Student: The target is 1,4-dihydroxy-2-naphthoyl-CoA hydrolase from Pseudomonadota: MQTNHTFRLQHKIHFSRCDPAGIIFYPQYFILFNDLVESWIDAILPGGYQGLIGERRVGMPTVHIESEFRAISRFGEQVWLELEVARLGNRSITLAWRCVGMDDVVRMSAVQTIVTTSLETHTSIAIPEDLRAALERAAPASG

The starting binder is this nanobody: DVQLVESGGGLVQPGGSLRLSCAASGRTFSIDVMGWFRQAPGKEREFIGAIILEGGALYYAVSEKGRFTISRDNSKNTLYLQMNSLRPEDTAVYYCAADSSKVILGFLEGPAYWGQGTLVTVSS

Predicted starting complex, target first:
């Protein structure tokens, strides 16, 4: 599968995220991936996620998610949480998420579409130019 | 300040593997991001991937996903690039780079510190 850029963090599956059988409870994946998105913005944008939301008042509401659960992740395992930009629109960002075992087996995947909004007007806006530049600069140049 | 020295380059056959090393010395405590670039003959320099040293987040260029792995040793003074399933188009000079900003955009535009490069030749 060809993707634009991969941002990844290693994560230990904590007891607190698991059901009584010691397997990650599926809603916890979405919390982990939301935390990953925050870490990603912190890494690509000056001022980070707090600056974007809190100071600049740019919201990133989700308008669509699709997910697949392919294999279990057990309490105590190390996994990779991975994020890539699948599509970059004028006012939207489509992200692909994966939870991948140390053996490179995909455990869970999702595709999420975010729309950039003004938290002052509550309407969609173009992706801010510095954020768009960060996403585009991270892509290998054609040519 | 900070000196970066790459090693491990050489001639390898297609399908082979090679591990590059980058030894960092000097004022390494000020470094927040390290990574790899390459420049093939007649082409522009191309970003491969980087690690944010605090926390260990990795950021890879899409074209290299799955074949190249960035890692570092526990001392945080050596960065590695493991390259597998090498192809003739991977022939390039590989550069280690480092920067004192945690924001990857600044690293991609121009890291503050560069190694001299190590040549990797993939030929049949």
């Amino acid at each position: 599968m060809q993707t634009n850029h991969t941002f990844r963090l290693q994560h230990k599956i904590h007891f607190s995220r698991c059901d009584p059988a010691g397997i990650i409870f599926y809603p916890q994946y979405f919390i982990l991936f939301n935390d990953l998105v925050e870490s990603w913005i912190d890494a690509i944008l000056p001022g980070g996620y707090q600056g974007l939301i809190g100071e600049r008042r740019v919201g990133m509401p989700t308008v669509h998610i699709e997910s697949e659960f392919r294999a279990i992740s057990r309490f105590g395992e190390q996994v990779w949480l991975e994020l890539e930009v699948a599509r970059l629109g004028n006012r939207s960002i489509t992200l692909a998420w994966r939870c991948v075992g140390m053996d490179d087996v995909v455990r869970m995947s999702a595709v999420q579409t975010i729309v950039t909004t003004s938290l002052e007007t509550h309407t969609s806006i173009a992706i801010p130019e510095d954020l768009r530049a960060a996403l585009e600069r991270a892509a290998p140049a054609s040519g | 300040d900070v000196q970066l020295v790459e090693s491990g380059g050489g001639l390898v056959q297609p399908g082979g593997s090679l591990r590059l090393s980058c030894a960092a010395s000097g004022r390494t405590f000020s470094i927040d991001v390290m990574g790899w670039f390459r420049q093939a003959p007649g082409k522009e320099r191309e970003f491969i991937g980087a690690i944010i040293l605090e926390g260990g987040a990795l950021y890879y260029a899409v074209s290299e996903k799955g074949r190249f792995t960035i890692s570092r040793d526990n001392s945080k003074n050596t960065l590695y690039l493991q390259m597998n399933s090498l192809r003739p188009e991977d022939t390039a000079v590989y550069y280690c780079a480092a920067d004192s900003s945690k924001v990857i955009l600044g690293f991609l535009e121009g890291p503050a510190y560069w190694g001299q490069g190590t040549l990797v030749t993939v030929s049949s």

Where do they meet?

Tutor: The structures are all models, so every effect on binding is computed rather than measured. Numbering runs sequentially along each chain, without an antibody scheme.

The binder's CDR2 and adjoining framework lie along a target strand, with Leu58 and Tyr60 forming backbone hydrogen bonds to target Arg8 and Thr6. CDR3 meets the helices: Ile104 bonds to the backbone of target Ala43, and Glu109 forms a salt bridge with target Arg137. Each round mutates the best binder so far, called the template.

Student: Ala57 rests against target Phe7 and Leu9, and Leu105 against target Arg137. Is Ala57→Glu/Leu105→Glu predicted to be a poorer binder than the template?

Tutor: Yes, far poorer, with no reliable placement on the target. Putting charges where nonpolar side chains sat is probably costly.

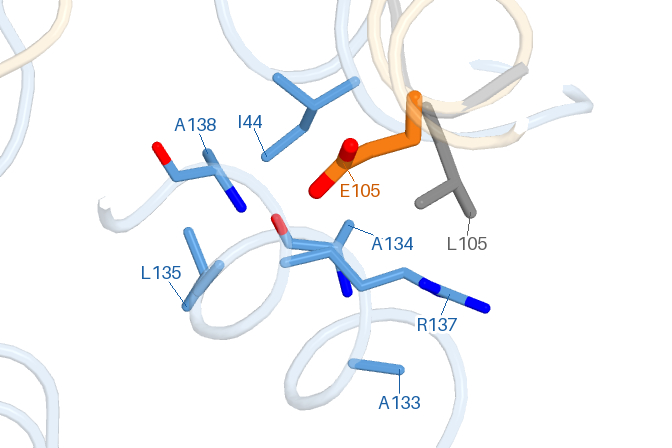
Leu105→Glu is overlaid on the earlier pose near target Ala134 and Arg137, with the old side chain gray, the new orange and target residues blue. Dashes in these pictures mark polar contacts in a single prediction; the text follows the consensus of the predictions, so the two can differ.

Student: Val103 touches target Leu45 and Pro46, while Ala57 has the same partners as before. Does Ala57→Tyr/Val103→Phe tend to improve or spoil predicted binding?

Tutor: It seems to do neither, so the template stays. Tyr57 additionally reaches target Leu36 and hydrogen-bonds to Ser39, while Phe103 adds target Ile44. Extra contacts alone do not guarantee a gain.

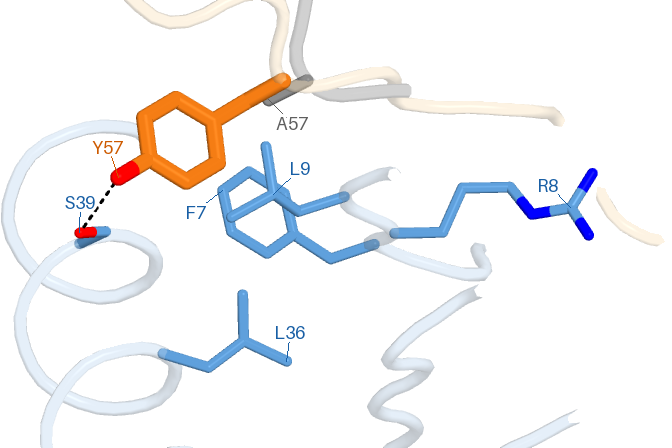
Ala57→Tyr is shown with target Phe7, Leu9, Leu36 and Ser39.

Student: Gly55 grazes target Leu9, and Gly56 target Arg8 and Leu9. What does Gly55→Asn/Gly56→Arg do to affinity?

Tutor: It raises predicted affinity, and this becomes the template. Asn55 settles against target Leu9, which Arg56 only brushes. That packing may help, as may stiffening the loop by replacing its glycines, but neither mutation is isolated.

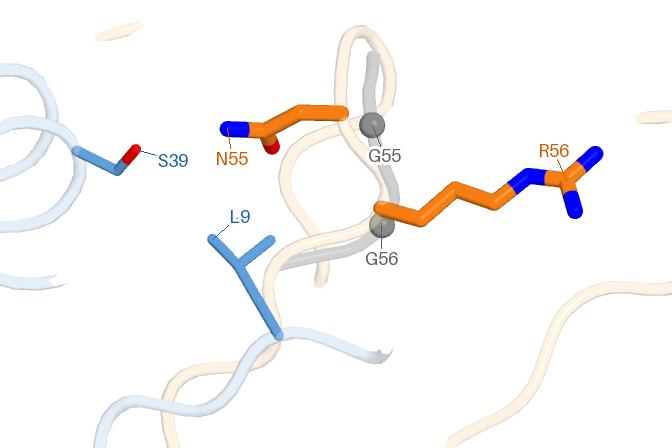
Gly55→Asn/Gly56→Arg appears beside target Leu9 and Ser39.

Student: Ile52 contacts target Ala43, Arg56 and Ala57 sit by target Leu9, and Leu105 now meets target Ala134 and Arg137. Is Ile52→Val/Arg56→Leu/Ala57→Ser/Leu105→Gln a poorer binder?

Tutor: Yes, it is predicted to be much poorer, and its pose is uncertain. Shortening one hydrophobic side chain and making two others polar may weaken both patches together.

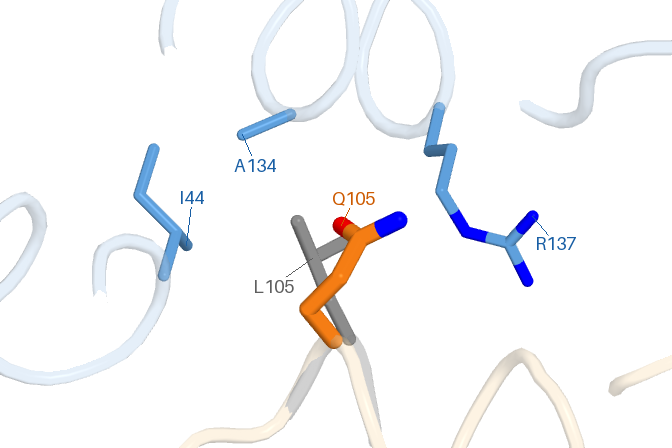
Leu105→Gln is drawn with target Ile44, Ala134 and Arg137.

Student: With Ala57 on the target's strand and Leu105 on its helix, does Ala57→Ile/Leu105→Met improve or spoil binding?

Tutor: It tends to spoil it in the model. Ile57 keeps target Phe7 and Leu9, and Met105 adds target Ile44, so the contacts do not explain the loss.

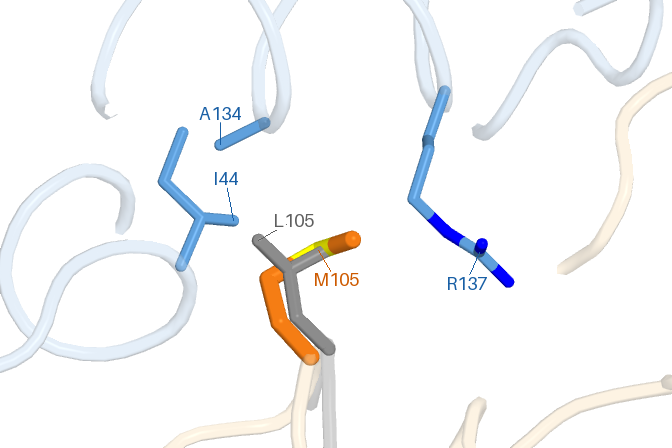
Leu105→Met is shown near target Ile44, Ala134 and Arg137.

Student: Ile52 leans on target Ala43, which Lys102 skims, and Leu105 and Glu109 share target Arg137. What does Ile52→Leu/Lys102→Thr/Leu105→Tyr/Glu109→Asp do to affinity?

Tutor: It leaves computed affinity about the same, and the template stands. Tyr105 hydrogen-bonds to the backbone of target Ala134, and Asp109 keeps the salt bridge, but Leu52 and Thr102 make only glancing contact. Gains and losses may cancel.

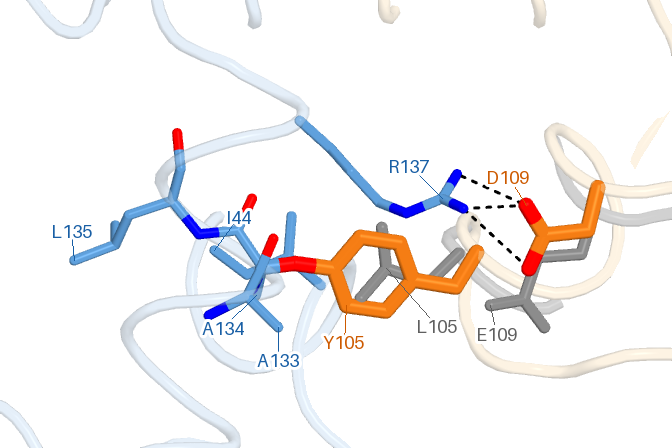
Leu105→Tyr/Glu109→Asp appears with target Ile44, Ala134 and Arg137.

Student: Ile52 still meets target Ala43, and Leu108 just reaches target Arg137. Is Ile52→Glu/Leu108→Asp a poorer binder than the template?

Tutor: Yes, far poorer by prediction, with no dependable pose. An acid near the target's arginine looks attractive, but charge beside its Ala43 may be costly, or the lost hydrophobic residues may support the binder's loops.

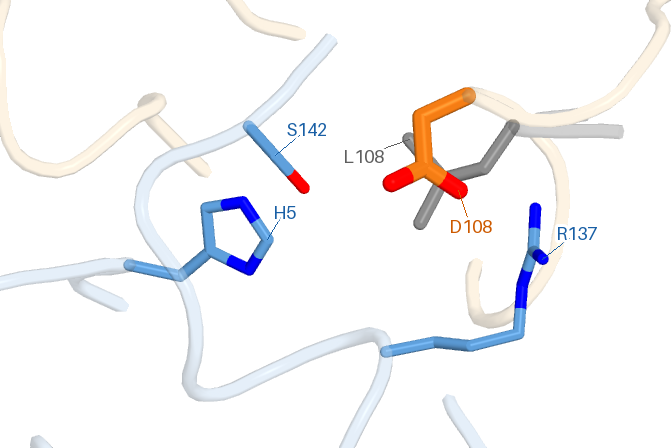
Leu108→Asp is overlaid on the earlier pose near target His5 and Arg137.

Student: Leu58 lies against target Arg8 and Trp80, Val103 against target Ile44 through Pro46, and Leu105 and Glu109 against target Arg137. Does Leu58→Asp/Val103→Tyr/Leu105→Phe/Glu109→Tyr help or harm binding?

Tutor: It greatly harms predicted binding, and no convincing complex emerges. Removing both the leucine beside target Trp80 and the salt-bridging acid could be responsible, as could crowding by the new rings.

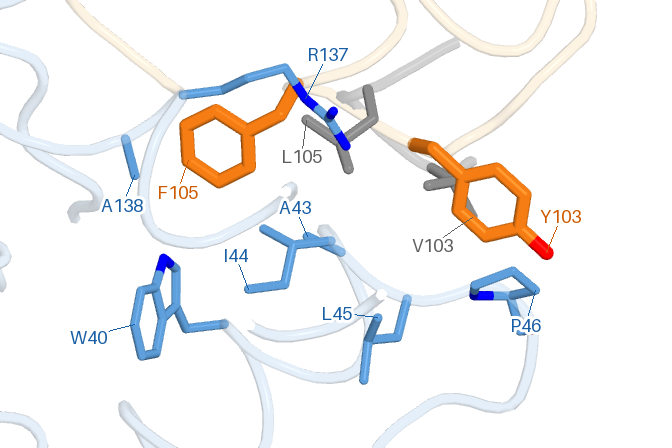
Val103→Tyr/Leu105→Phe is shown with target Ile44, Leu45, Pro46 and Arg137.

Student: Ala57 remains on target Phe7 and Leu9, and Leu105 on target Ala134 and Arg137. What does Ala57→Met/Leu105→Ile do to affinity?

Tutor: It reduces expected affinity, although Met57 extends to target Leu36 and Ser39, and Ile105 adds target Ile44. The contacts offer no clear reason.

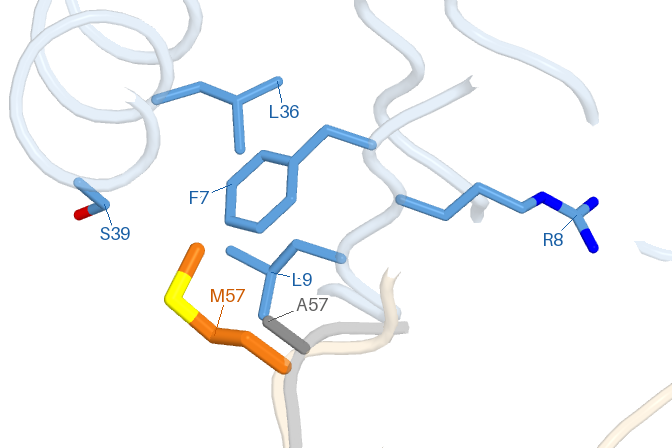
Ala57→Met is drawn among target Phe7, Leu9, Leu36 and Ser39.

Student: Val103 covers target Ile44 through Pro46, while Ile104 touches target Ala43 and Ile44 and makes its backbone bond. Is Val103→Phe/Ile104→Leu a poorer binder?

Tutor: Yes, it is modelled as poorer, without a trustworthy pose. Both original side chains branch at the beta carbon, which may help shape the backbone for that bond. Phe103 also appears in an earlier neutral round, so it cannot simply take the blame.

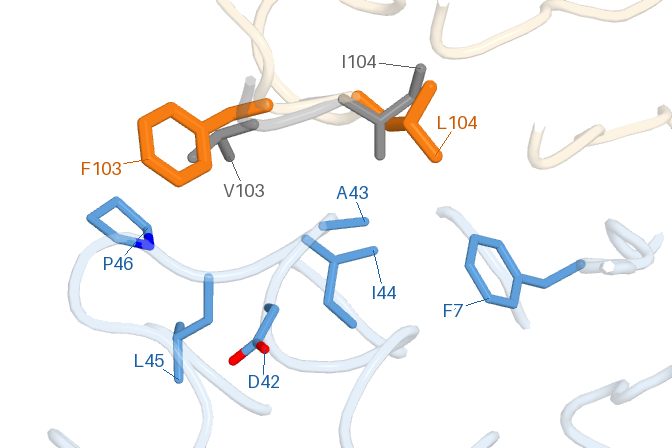
Val103→Phe/Ile104→Leu appears beside target Ala43, Ile44 and Pro46.

Student: Ala57 faces target Phe7 and Leu9, and Leu108 grazes target Arg137. Does Ala57→Asp/Leu108→Thr tend to improve or spoil binding?

Tutor: It spoils predicted binding badly, leaving the placement unresolved. As with Glu57, I suspect a carboxylate loses water against those nonpolar residues without gaining a partner, though neither acid is tested alone.

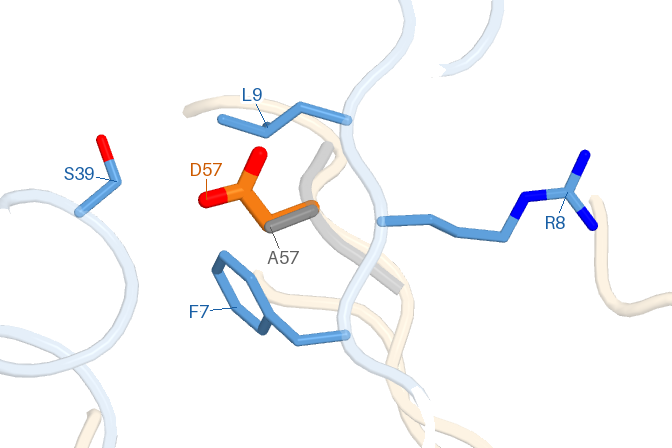
Ala57→Asp is overlaid on the earlier pose beside target Phe7 and Leu9.

Student: Val103 spans target Ile44 through Pro46, and Glu109 both lies against target Arg137 and pairs with its charge. What does Val103→Ile/Glu109→Asp do to affinity?

Tutor: It raises computed affinity, and both mutations join the template. Ile103's packing narrows to target Ile44, while Asp109 retains just the salt bridge. A slightly larger branched residue and a shorter acid may fit better, but their shares are unknown.

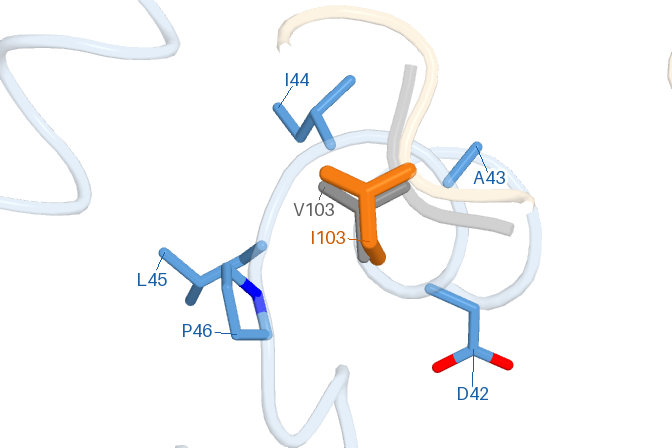
Val103→Ile is shown with target Ile44, Leu45 and Pro46.

Student: Ile52 and, faintly, Lys102 touch target Ala43. Arg56 skims target Leu9, and Ile103 rests on target Ile44. Is Ile52→Lys/Arg56→Gly/Lys102→Glu/Ile103→Phe a poorer binder?

Tutor: Yes, the prediction is far poorer, with no settled pose. Either charge at binder position 52 now accompanies a large loss, suggesting a nonpolar preference, though the other mutations could contribute.

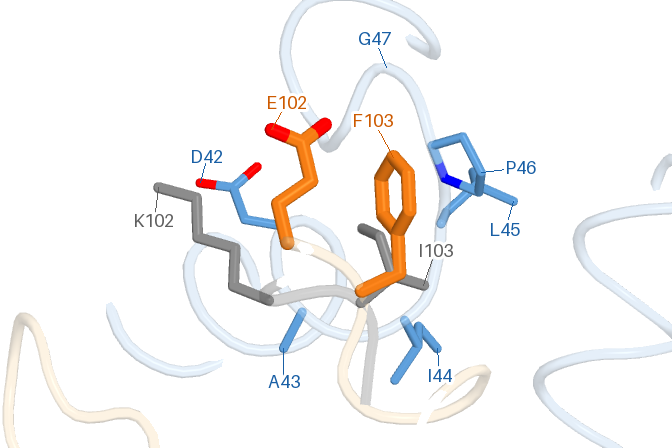
Lys102→Glu/Ile103→Phe is overlaid on the earlier pose near target Asp42, Ala43 and Ile44.

Student: Glu54 has no lasting target contact, while Leu105 now touches target Ile44, Ala134 and Arg137. Does Glu54→Ser/Leu105→His improve or spoil binding?

Tutor: It tends to spoil modelled binding. His105 keeps those partners and adds a hydrogen bond to the backbone of target Ala134, so the interface leaves the loss unexplained.

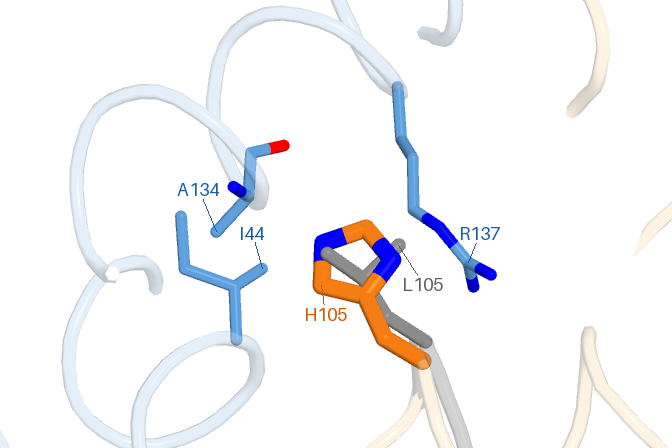
Leu105→His is drawn with target Ile44, Ala134 and Arg137.

Student: Ile104 makes its backbone bond to target Ala43, and Leu108 now leans on target Arg137. What does Ile104→Val/Leu108→Ile do to affinity?

Tutor: It sharply reduces predicted affinity, and the binder cannot be placed reliably. Valine keeps beta branching, so that feature alone seems insufficient. The loop may depend on isoleucine's exact shape at 104.

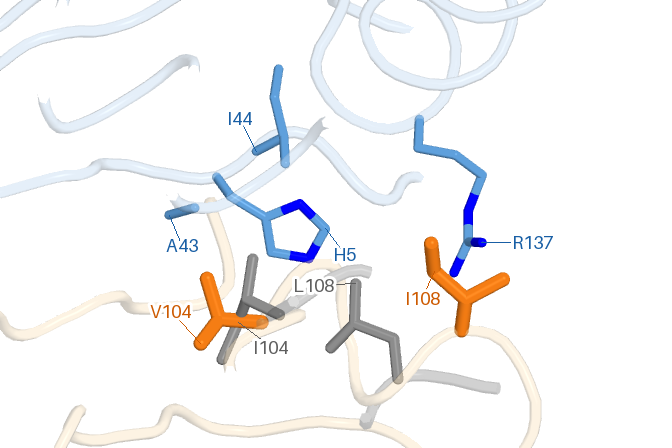
Ile104→Val/Leu108→Ile is overlaid on the earlier pose near target Ala43, Ile44 and Arg137.

Student: Ser100 and Gly106 make no consistent target contact. Leu105 meets target Ile44, Ala134 and Arg137, sharing that arginine with Leu108. Is Ser100→Arg/Leu105→His/Gly106→Asp/Leu108→Ile a poorer binder?

Tutor: No, it is predicted to be better and becomes the template. His105 keeps the same partners, Ile108 only brushes target Arg137, and Arg100 and Asp106 have no stable target partner. Since His105 and Ile108 each appear in losing rounds, context seems to matter. Arg100 and Asp106 might organize the loop, but the contacts cannot establish that.

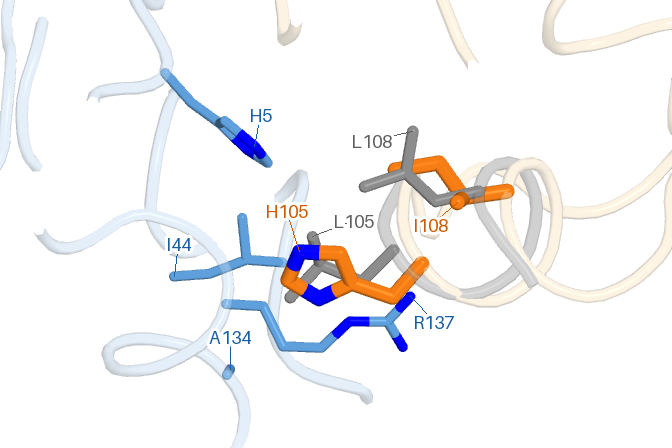
Leu105→His/Leu108→Ile appears with target Ile44, Ala134 and Arg137.

Student: Which design comes out best overall?

Tutor: That template, predicted to bind far better than the start: DVQLVESGGGLVQPGGSLRLSCAASGRTFSIDVMGWFRQAPGKEREFIGAIILENRALYYAVSEKGRFTISRDNSKNTLYLQMNSLRPEDTAVYYCAADRSKIIHDFIDGPAYWGQGTLVTVSS

It carries Gly55→Asn/Gly56→Arg, Val103→Ile/Glu109→Asp and Ser100→Arg/Leu105→His/Gly106→Asp/Leu108→Ile.

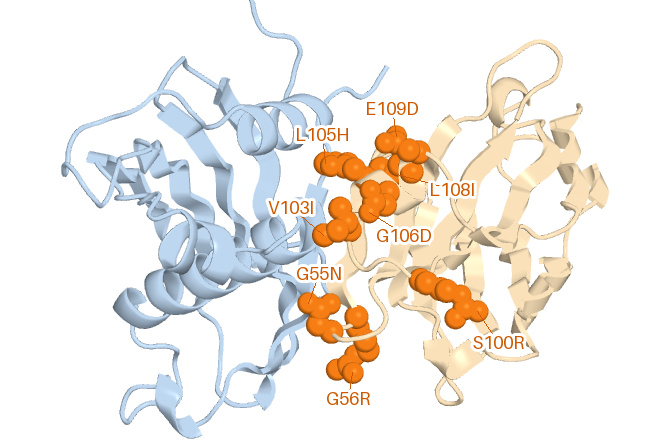
The final complex shows the target pale blue and the binder pale orange, with side chains that differ from the start as orange spheres.

Student: What does this target want from a binder?

Tutor: The predictions favor holding two patches, though grouped mutations make each position's preference an inference. Along the strand, they favor small, nonpolar Ala57 against target Phe7 and Leu9, hydrophobic Leu58 against target Trp80, and aromatic Tyr59 against target His5 and Phe7. The backbone bonds from binder Leu58 and Tyr60 persist, and Asn55 with Arg56 is preferred to two glycines.

At the helices, they favor branched, nonpolar Ile103 on target Ile44 and Pro46, Ile104 bonded to target Ala43, and an acid at 109 paired with target Arg137. Binder position 105 suits leucine, or histidine alongside the accompanying CDR3 mutations.

They disfavor combinations that put charge at binder position 52, put acids at 57 or 58, or replace Ile104. Variants with a bulkier residue at 57 bring no predicted gain, even when it reaches more of the target.